Interviewer: What is the target?

Designer: It is a SUKH-3 immunity protein from Bacillota, possibly just one domain of it.

Interviewer: And the site?

Designer: It spans strands, loops and helices, mixing charged side chains with aromatic and aliphatic ones. All structures and binding effects here are computed estimates, with no experiment behind them.

Interviewer: The target sequence is: MEISNKTIEVLKKSGWYEGRKIDISENVKFLEERGFEVLESAKRFMEEFGELKINVEKKRKDGSTKTSKHTTCIKETVGLGNSFNFGLEDYVDEKVMLIGSLYDFNIYLYISESGRIFDSTAWVGDSVWEAFDNIINEKGTIVWGKFKE

The starting design, a 94-residue minibinder, is: MDPDDIEDMSFDEFRDFLRRQYREDAGIDDLDDEIVEEADENIDKFIEEVEENIDELDADDIIDIADEYDPHGFFQNVKRLAVMKLRGIRQARR

Modelled complex:
């Protein structure tokens, strides 16, 4: 799969770099204390992509600029709660784990045991890189019901 | 609730669905009739604005518009459902 230069540059601006592997022990402990089962896929995600504030600037037709705010800061995400779920596990035949939020905490981001990426509304990608490319470029999402087709 | 049902709804059907959803989310059994009437009208205005501009809006826009029509904080799940509707429309056009 071909990842856009925009995606790479947005992630780098947000603090990502090749070979990134942060210490996740405090975050894993925080999550386990709150009853989360922290999947191995989620740990791998948090090591490379955790603790990022991902701001995507967009230019509208009228010349104005809007910034979409996403985050992988898990402590902040858990503190705001997860108030909506269509029963994602009913549509994805494997366990999933919360890994972040999109659009200023209005949409939640999840990773499954196999590394697929979902949000509160849709299947977003088969991999972390595909998902970021789709999110940052506003493309390529599939609503939940299509997972089983 | 099956997400595919949202994709197939007309905007009129989706409006009626969102009216039911915010009532469930807010715990409608105890709400004042006047507050419910206001929220229904706000759902109607929200859907009208979304439908008129659907080809130009992104998910962040949907969220912003919903917040403008939500003085009581009833529309948290409405926002997510409306983003789901937008994404279903875009998926069908691919």
């Amino acid at each position: 799969m071909e990842i856009s230069n925009k995606t790479i540059e947005v992630l780098k601006k947000s603090g990502w770099y090749e070979g990134r592997k942060i210490d996740i022990s405090e975050n894993v402990k925080f999550l386990e204390e709150r009853g989360f089962e922290v999947l191995e896929s989620a740990k791998r995600f948090m090591e490379e992509f955790g603790e990022l504030k991902i701001n995507v600037e967009k230019k509208r037709k009228d010349g104005s600029t809007k910034t979409s705010k996403h985050t992988t800061c898990i402590k902040e995400t858990v503190g705001l709660g997860n108030s909506f779920n269509f029963g994602l596990e009913d549509y994805v035949d494997e366990k999933v784990m919360l890994i972040g939020s999109l659009y200023d905490f209005n949409i939640y981001l999840y990773i499954s045991e196999s590394g697929r990426i979902f949000d509160s509304t849709a299947w977003v990608g088969d991999s972390v890189w595909e998902a970021f490319d789709n999110i940052i470029n506003e493309k390529g999402t599939i609503v939940w019901g299509k997972f089983k087709e | 609730m099956d997400p595919d049902d949202i994709e197939d709804m007309s905007f009129d059907e989706f409006r009626d669905f969102l009216r039911r959803q915010y009532r469930e989310d807010a715990g409608i059994d105890d709400l004042d009739d006047e507050i419910v009437e206001e929220a229904d009208e706000n759902i109607d205005k929200f859907i009208e604005e979304v439908e008129e501009n659907i080809d130009e809006l992104d998910a962040d826009d949907i969220i912003d518009i919903a917040d403008e029509y939500d003085p009581h904080g009833f529309f948290q799940n409405v926002k997510r459902l409306a983003v789901m509707k937008l994404r279903g429309i875009r998926q069908a056009r691919r």

That is our parent sequence, against which each replacement is compared until something outdoes it. What does D64E do?

Designer: D64, in binder helix 4, forms a salt bridge with target K66. The design is neither a better nor a poorer predicted binder. The longer glutamate also reaches target R60, but binder D61 loses its own bridge to R60, so the gain probably amounts to a trade.

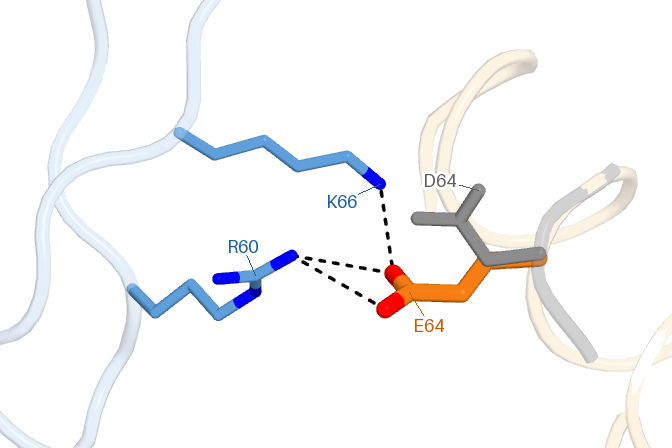
D64E beside R60 and K66, with the old side chain gray, the new one orange and target residues blue. The close-ups each come from a single predicted structure, whose polar contacts are dashed; only those that persist from model to model count as bonds in the text.

Interviewer: What about I63R, in the same helix?

Designer: I63 rests against target Y103 and N106. With arginine, the design is a far poorer predicted binder and has no reliable modeled placement. A long, charged side chain likely fits badly where a compact hydrophobic one meets the tyrosine ring.

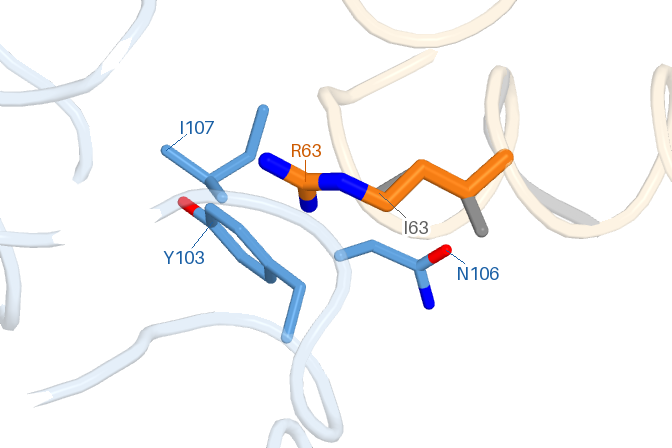
I63R overlaid on the parent's pose, near target Y103, N106 and I107.

Interviewer: And D4L?

Designer: D4, in binder helix 1, lies against target G145. The result is a comparable predicted binder. Leucine only grazes G145 and E149, apparently finding little surface to cover.

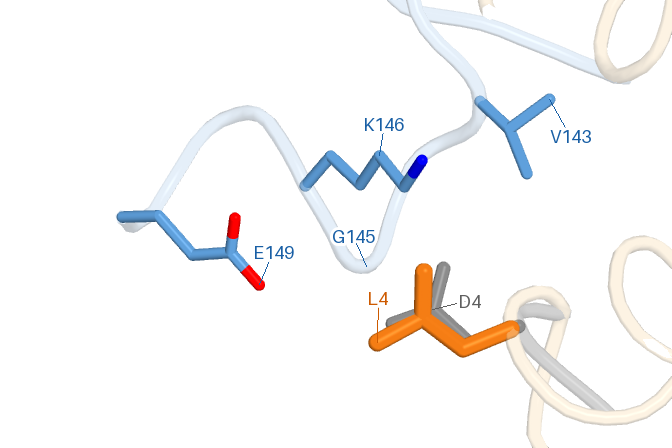
D4L with target V143, G145, K146 and E149.

Interviewer: What happens with R87P?

Designer: R87, in binder helix 5, makes a salt bridge to target D119 and a hydrogen bond to T121. This is a much poorer predicted binder, whose position on the target is uncertain. Proline cannot make either side-chain interaction, and it may also distort the helix, since it lacks a backbone NH.

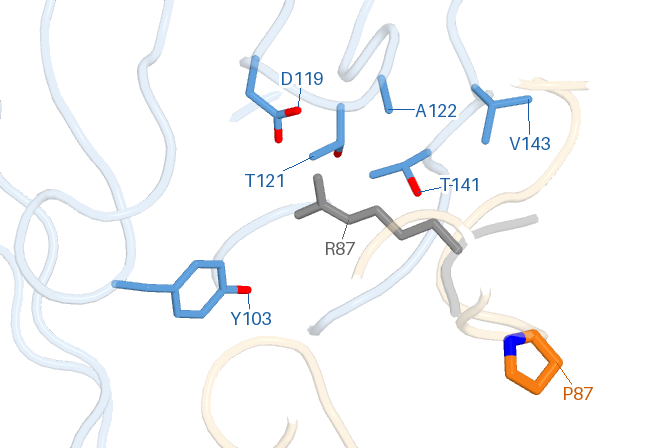
R87P overlaid on the parent's pose, with target Y103, D119, T121, A122, T141 and V143.

Interviewer: How does V83A fare?

Designer: V83, a turn earlier in that helix, nestles against target I107 and T121. Alanine makes a far poorer predicted binder, again without a dependable binding arrangement. It suits helices well, so the likelier problem is the gap left by removing valine's methyl groups.

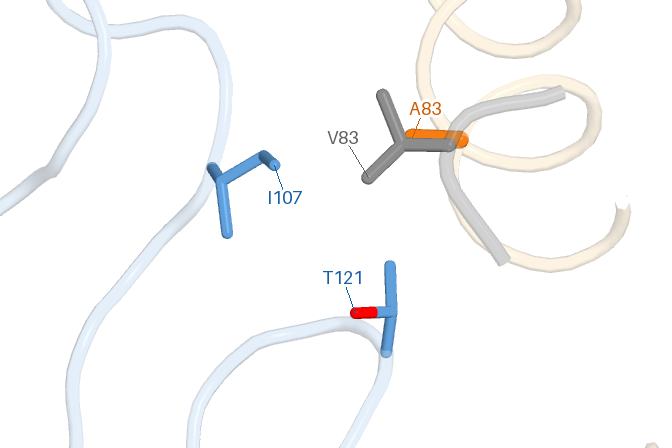
V83A beside target I107 and T121.

Interviewer: What of E56Q?

Designer: E56 sits in a binder loop and just brushes target K61. The design is a similar predicted binder. Glutamine brushes K61 too, suggesting that the negative charge contributes little at this edge.

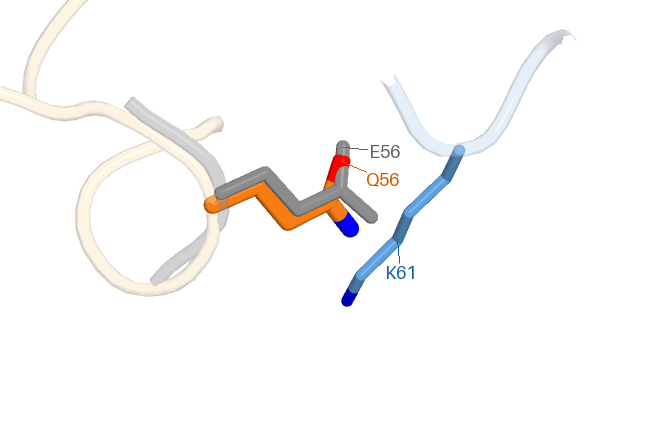
E56Q near target K61.

Interviewer: And nearby, D58E?

Designer: Binder D58 bridges to target K58 while lying near the similarly charged E138. As a predicted binder, the design is essentially unchanged. Glutamate keeps both the attraction and the potential repulsion, so either acid seems to serve. A new contact between binder M84 and target W144 brings no evident benefit.

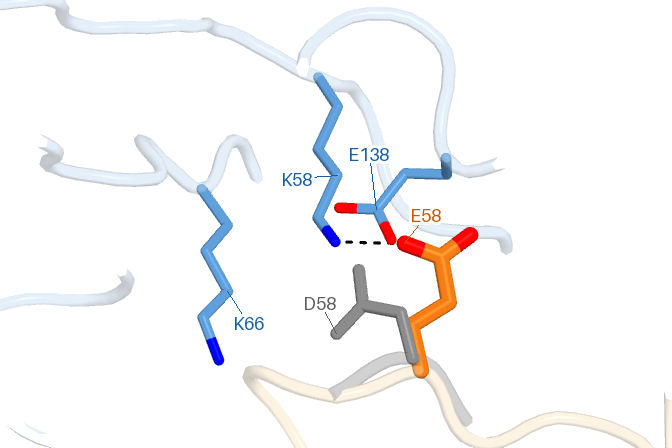
D58E among target K58, K66 and E138.

Interviewer: What does Q91W change?

Designer: Q91, in binder helix 5, touches target I142 and K146 and hydrogen-bonds to the backbone of V143. We get about as good a predicted binder as before. Tryptophan lies along G140, T141 and I142, perhaps making up for the missing hydrogen bond with added surface. Other contacts shift too: binder R80 meets target S120 and gives up its bond to the N106 backbone.

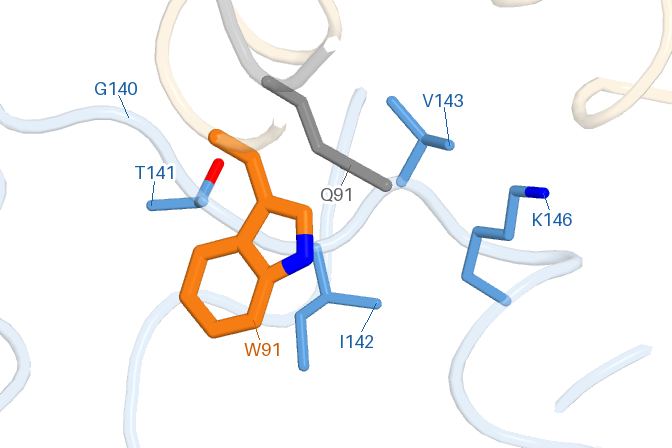
Q91W with target G140, T141, I142, V143 and K146.

Interviewer: How about D4K?

Designer: This reverses the charge of the aspartate beside target G145. The design remains an equivalent predicted binder. Lysine makes no lasting contact with the target, while binder E56 settles against target K61. With leucine also tolerated, position 4 appears to matter little in this parent sequence.

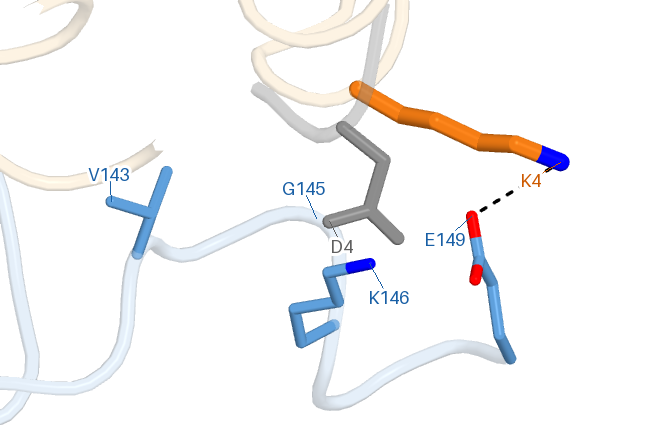
D4K with target V143, G145, K146 and E149.

Interviewer: And G88R?

Designer: G88, in binder helix 5, has only a glancing contact with target V143. Arginine gives a predicted binder on a par with the parent sequence. It leans on V143 but brings positive charge near target K146, and binder Q91 loses contact with I142. These effects may cancel.

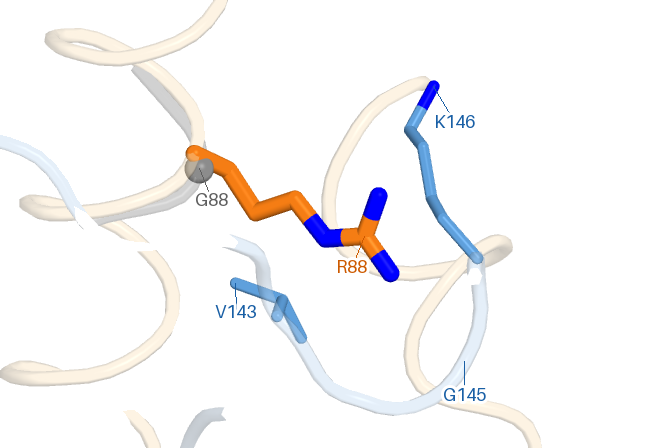
G88R near target V143, G145 and K146.

Interviewer: What comes of R80F?

Designer: R80, also in helix 5, lies against target F84 and hydrogen-bonds to the backbone of N106. The design is a poorer predicted binder. Phenylalanine touches F84, I107 and S120, but its ring cannot supply that hydrogen bond. Q91W loses the same bond without a penalty, so arginine's broader polar character may matter more than any one partner.

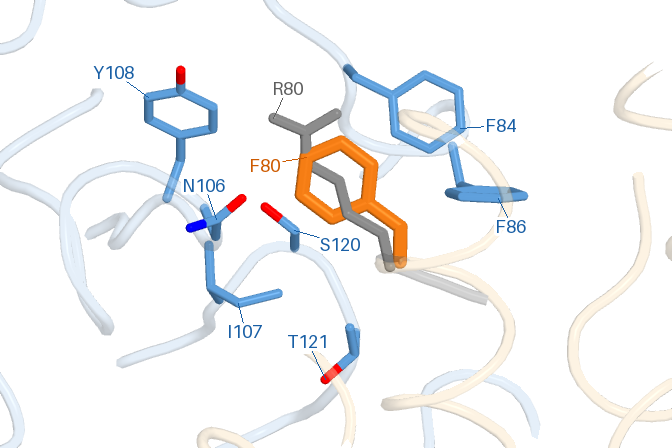
R80F with target F84, F86, N106, I107, Y108, S120 and T121.

Interviewer: What about R94S?

Designer: R94, the binder's terminal residue, skims target G140, T141 and I142. The design is much the same as a predicted binder. Serine has no persistent target contact, but in this parent sequence there seems to be little to lose.

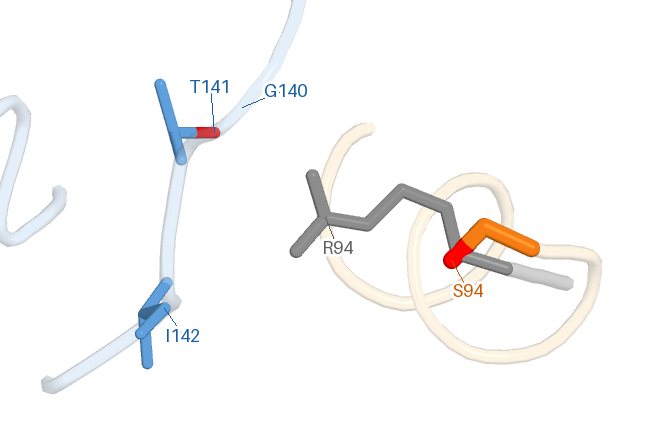
R94S near target G140, T141 and I142.

Interviewer: And R87A?

Designer: This replaces the arginine that engages target D119 and T121. It yields a poorer predicted binder, though the drop is smaller than with proline. Alanine only grazes T141 and V143. Elsewhere, binder D60 gains a bridge to target K58 and nears E138, while binder D61 loses its bridge to K66. Together, the two replacements suggest that arginine's polar contacts matter and that proline adds a backbone cost.

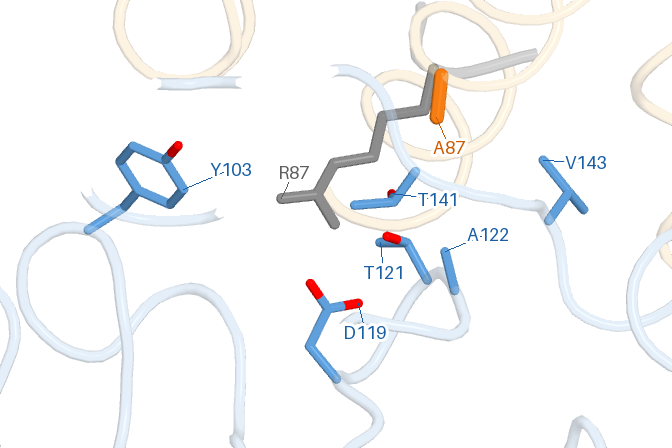
R87A with target Y103, D119, T121, A122, T141 and V143.

Interviewer: What does Q76F do?

Designer: Q76, in binder helix 5, lightly touches target N106. This design is a better predicted binder and becomes the parent sequence. Phenylalanine makes no consistent target contact here, so the contacts do not explain the gain.

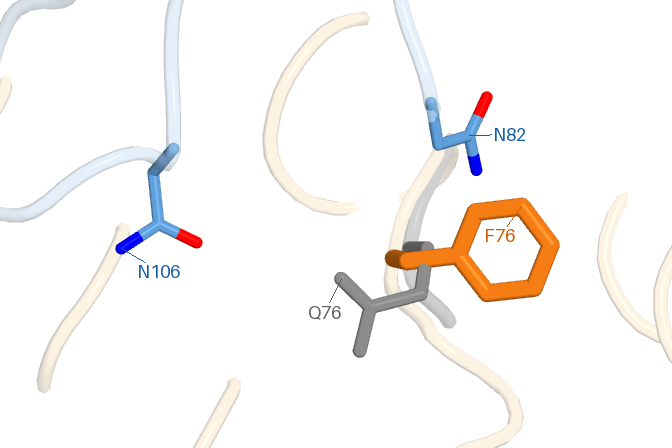
Q76F near target N82 and N106.

Interviewer: With F76 in place, what about P3V?

Designer: P3, in binder helix 1, sits against target Y91 and W144. Valine makes a better predicted binder, so the parent sequence now carries Q76F+P3V. V3 itself only brushes Y91, but binder D4 now contacts Y91, binder F76 meets target Y108, and binder M84 reaches W144. The benefit may be indirect, with the binder settling differently against the target.

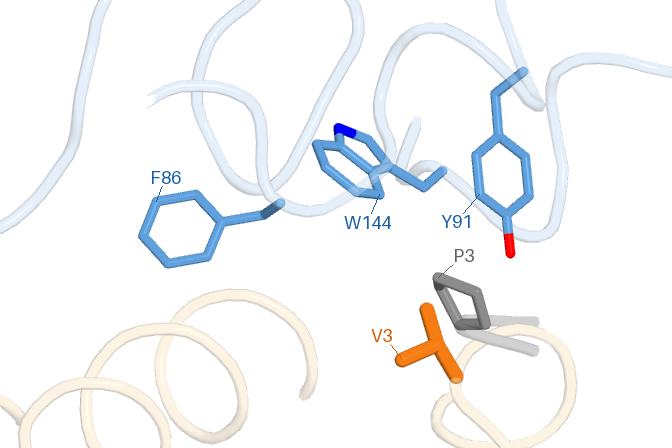
P3V with target F86, Y91 and W144.

Interviewer: And V3L?

Designer: It enlarges the valine that is in light contact with target Y91. The outcome is a poorer predicted binder. Leucine presses against F86, Y91 and W144, and binder N77 meets target F84. However, binder D4 loses its contact and hydrogen bond with Y91, and F76 leaves Y108. Both proline and leucine engage the aromatics more than valine does, so closer contact here may come at the expense of fit elsewhere.

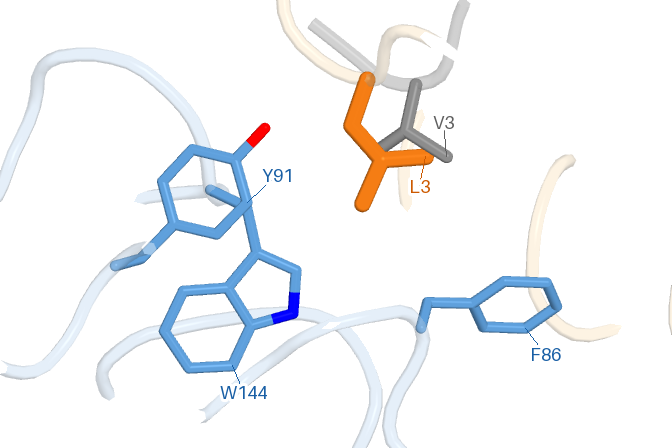
V3L with target F86, Y91 and W144.

Interviewer: How does N77L fare?

Designer: N77, in binder helix 5, is just within reach of target F86. The design is a poorer predicted binder than the parent sequence. Leucine lies against F84 and F86, a reasonable chemical match, but neighboring binder F76 loses target Y108. The new contact may shift the helix unfavorably.

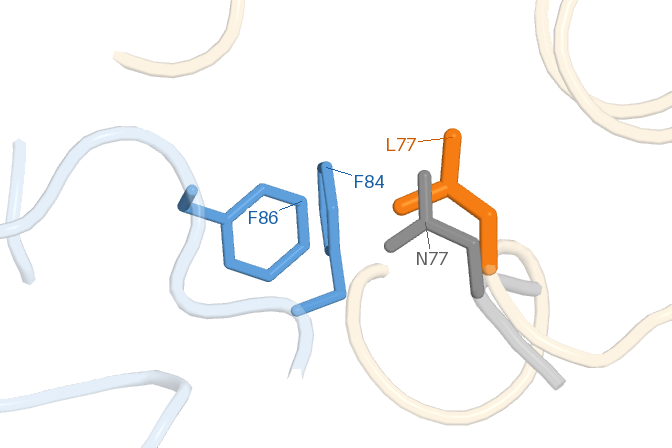
N77L beside target F84 and F86.

Interviewer: What happens with R94K?

Designer: In the current parent sequence, R94 rests on target G140 and hydrogen-bonds to the backbone of T141. Lysine gives a poorer predicted binder. It keeps the charge but holds no stable target contact. Binder N77 moves against F84 and F86, and F76 again loses Y108. Arginine's guanidinium group probably matters once it is engaged, which would explain why serine is tolerated in the earlier parent sequence.

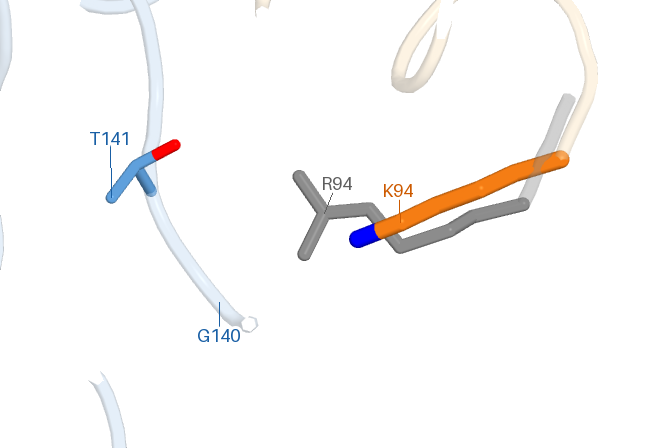
R94K near target G140 and T141.

Interviewer: Which design is best overall?

Designer: The one with P3V+Q76F is a far better predicted binder than the start, and its interface is modeled with confidence. Its sequence is: MDVDDIEDMSFDEFRDFLRRQYREDAGIDDLDDEIVEEADENIDKFIEEVEENIDELDADDIIDIADEYDPHGFFFNVKRLAVMKLRGIRQARR

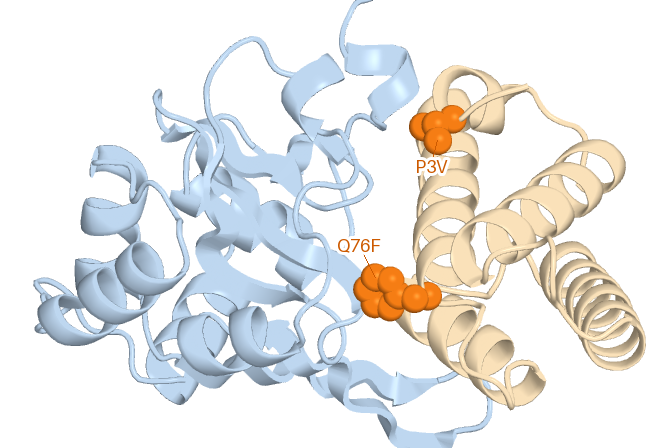
The final complex, with the target pale blue, the binder pale orange and the side chains that differ from the start as orange spheres.

Interviewer: So what does this target want from a binder?

Designer: The predictions favor an interface built on binder helices 4 and 5. I63 supplies a compact hydrophobic side chain against target Y103 and N106, V83 a branched one against I107 and T121, and R87 a positive charge and hydrogen-bond donor for D119 and T121. Arginine is also preferred over phenylalanine at 80, where it finally bonds to the target's S120 backbone, and over lysine at 94.

Acidic binder residues 58, 60, 61 and 64 face target K58, R60 and K66, though lengthening those at 58 or 64 adds nothing. Phenylalanine is favored at binder position 76, beside target N106 and Y108, and valine at 3. Binder positions 4, 56, 88 and 91 tolerate the replacements tried in the starting design.

The predictions argue against arginine at 63, shrinking 83, alanine or especially proline at 87, and leucine at 3 or 77. Extra hydrophobic contact around target F84 and F86 is worth little if it costs the binder its fit elsewhere.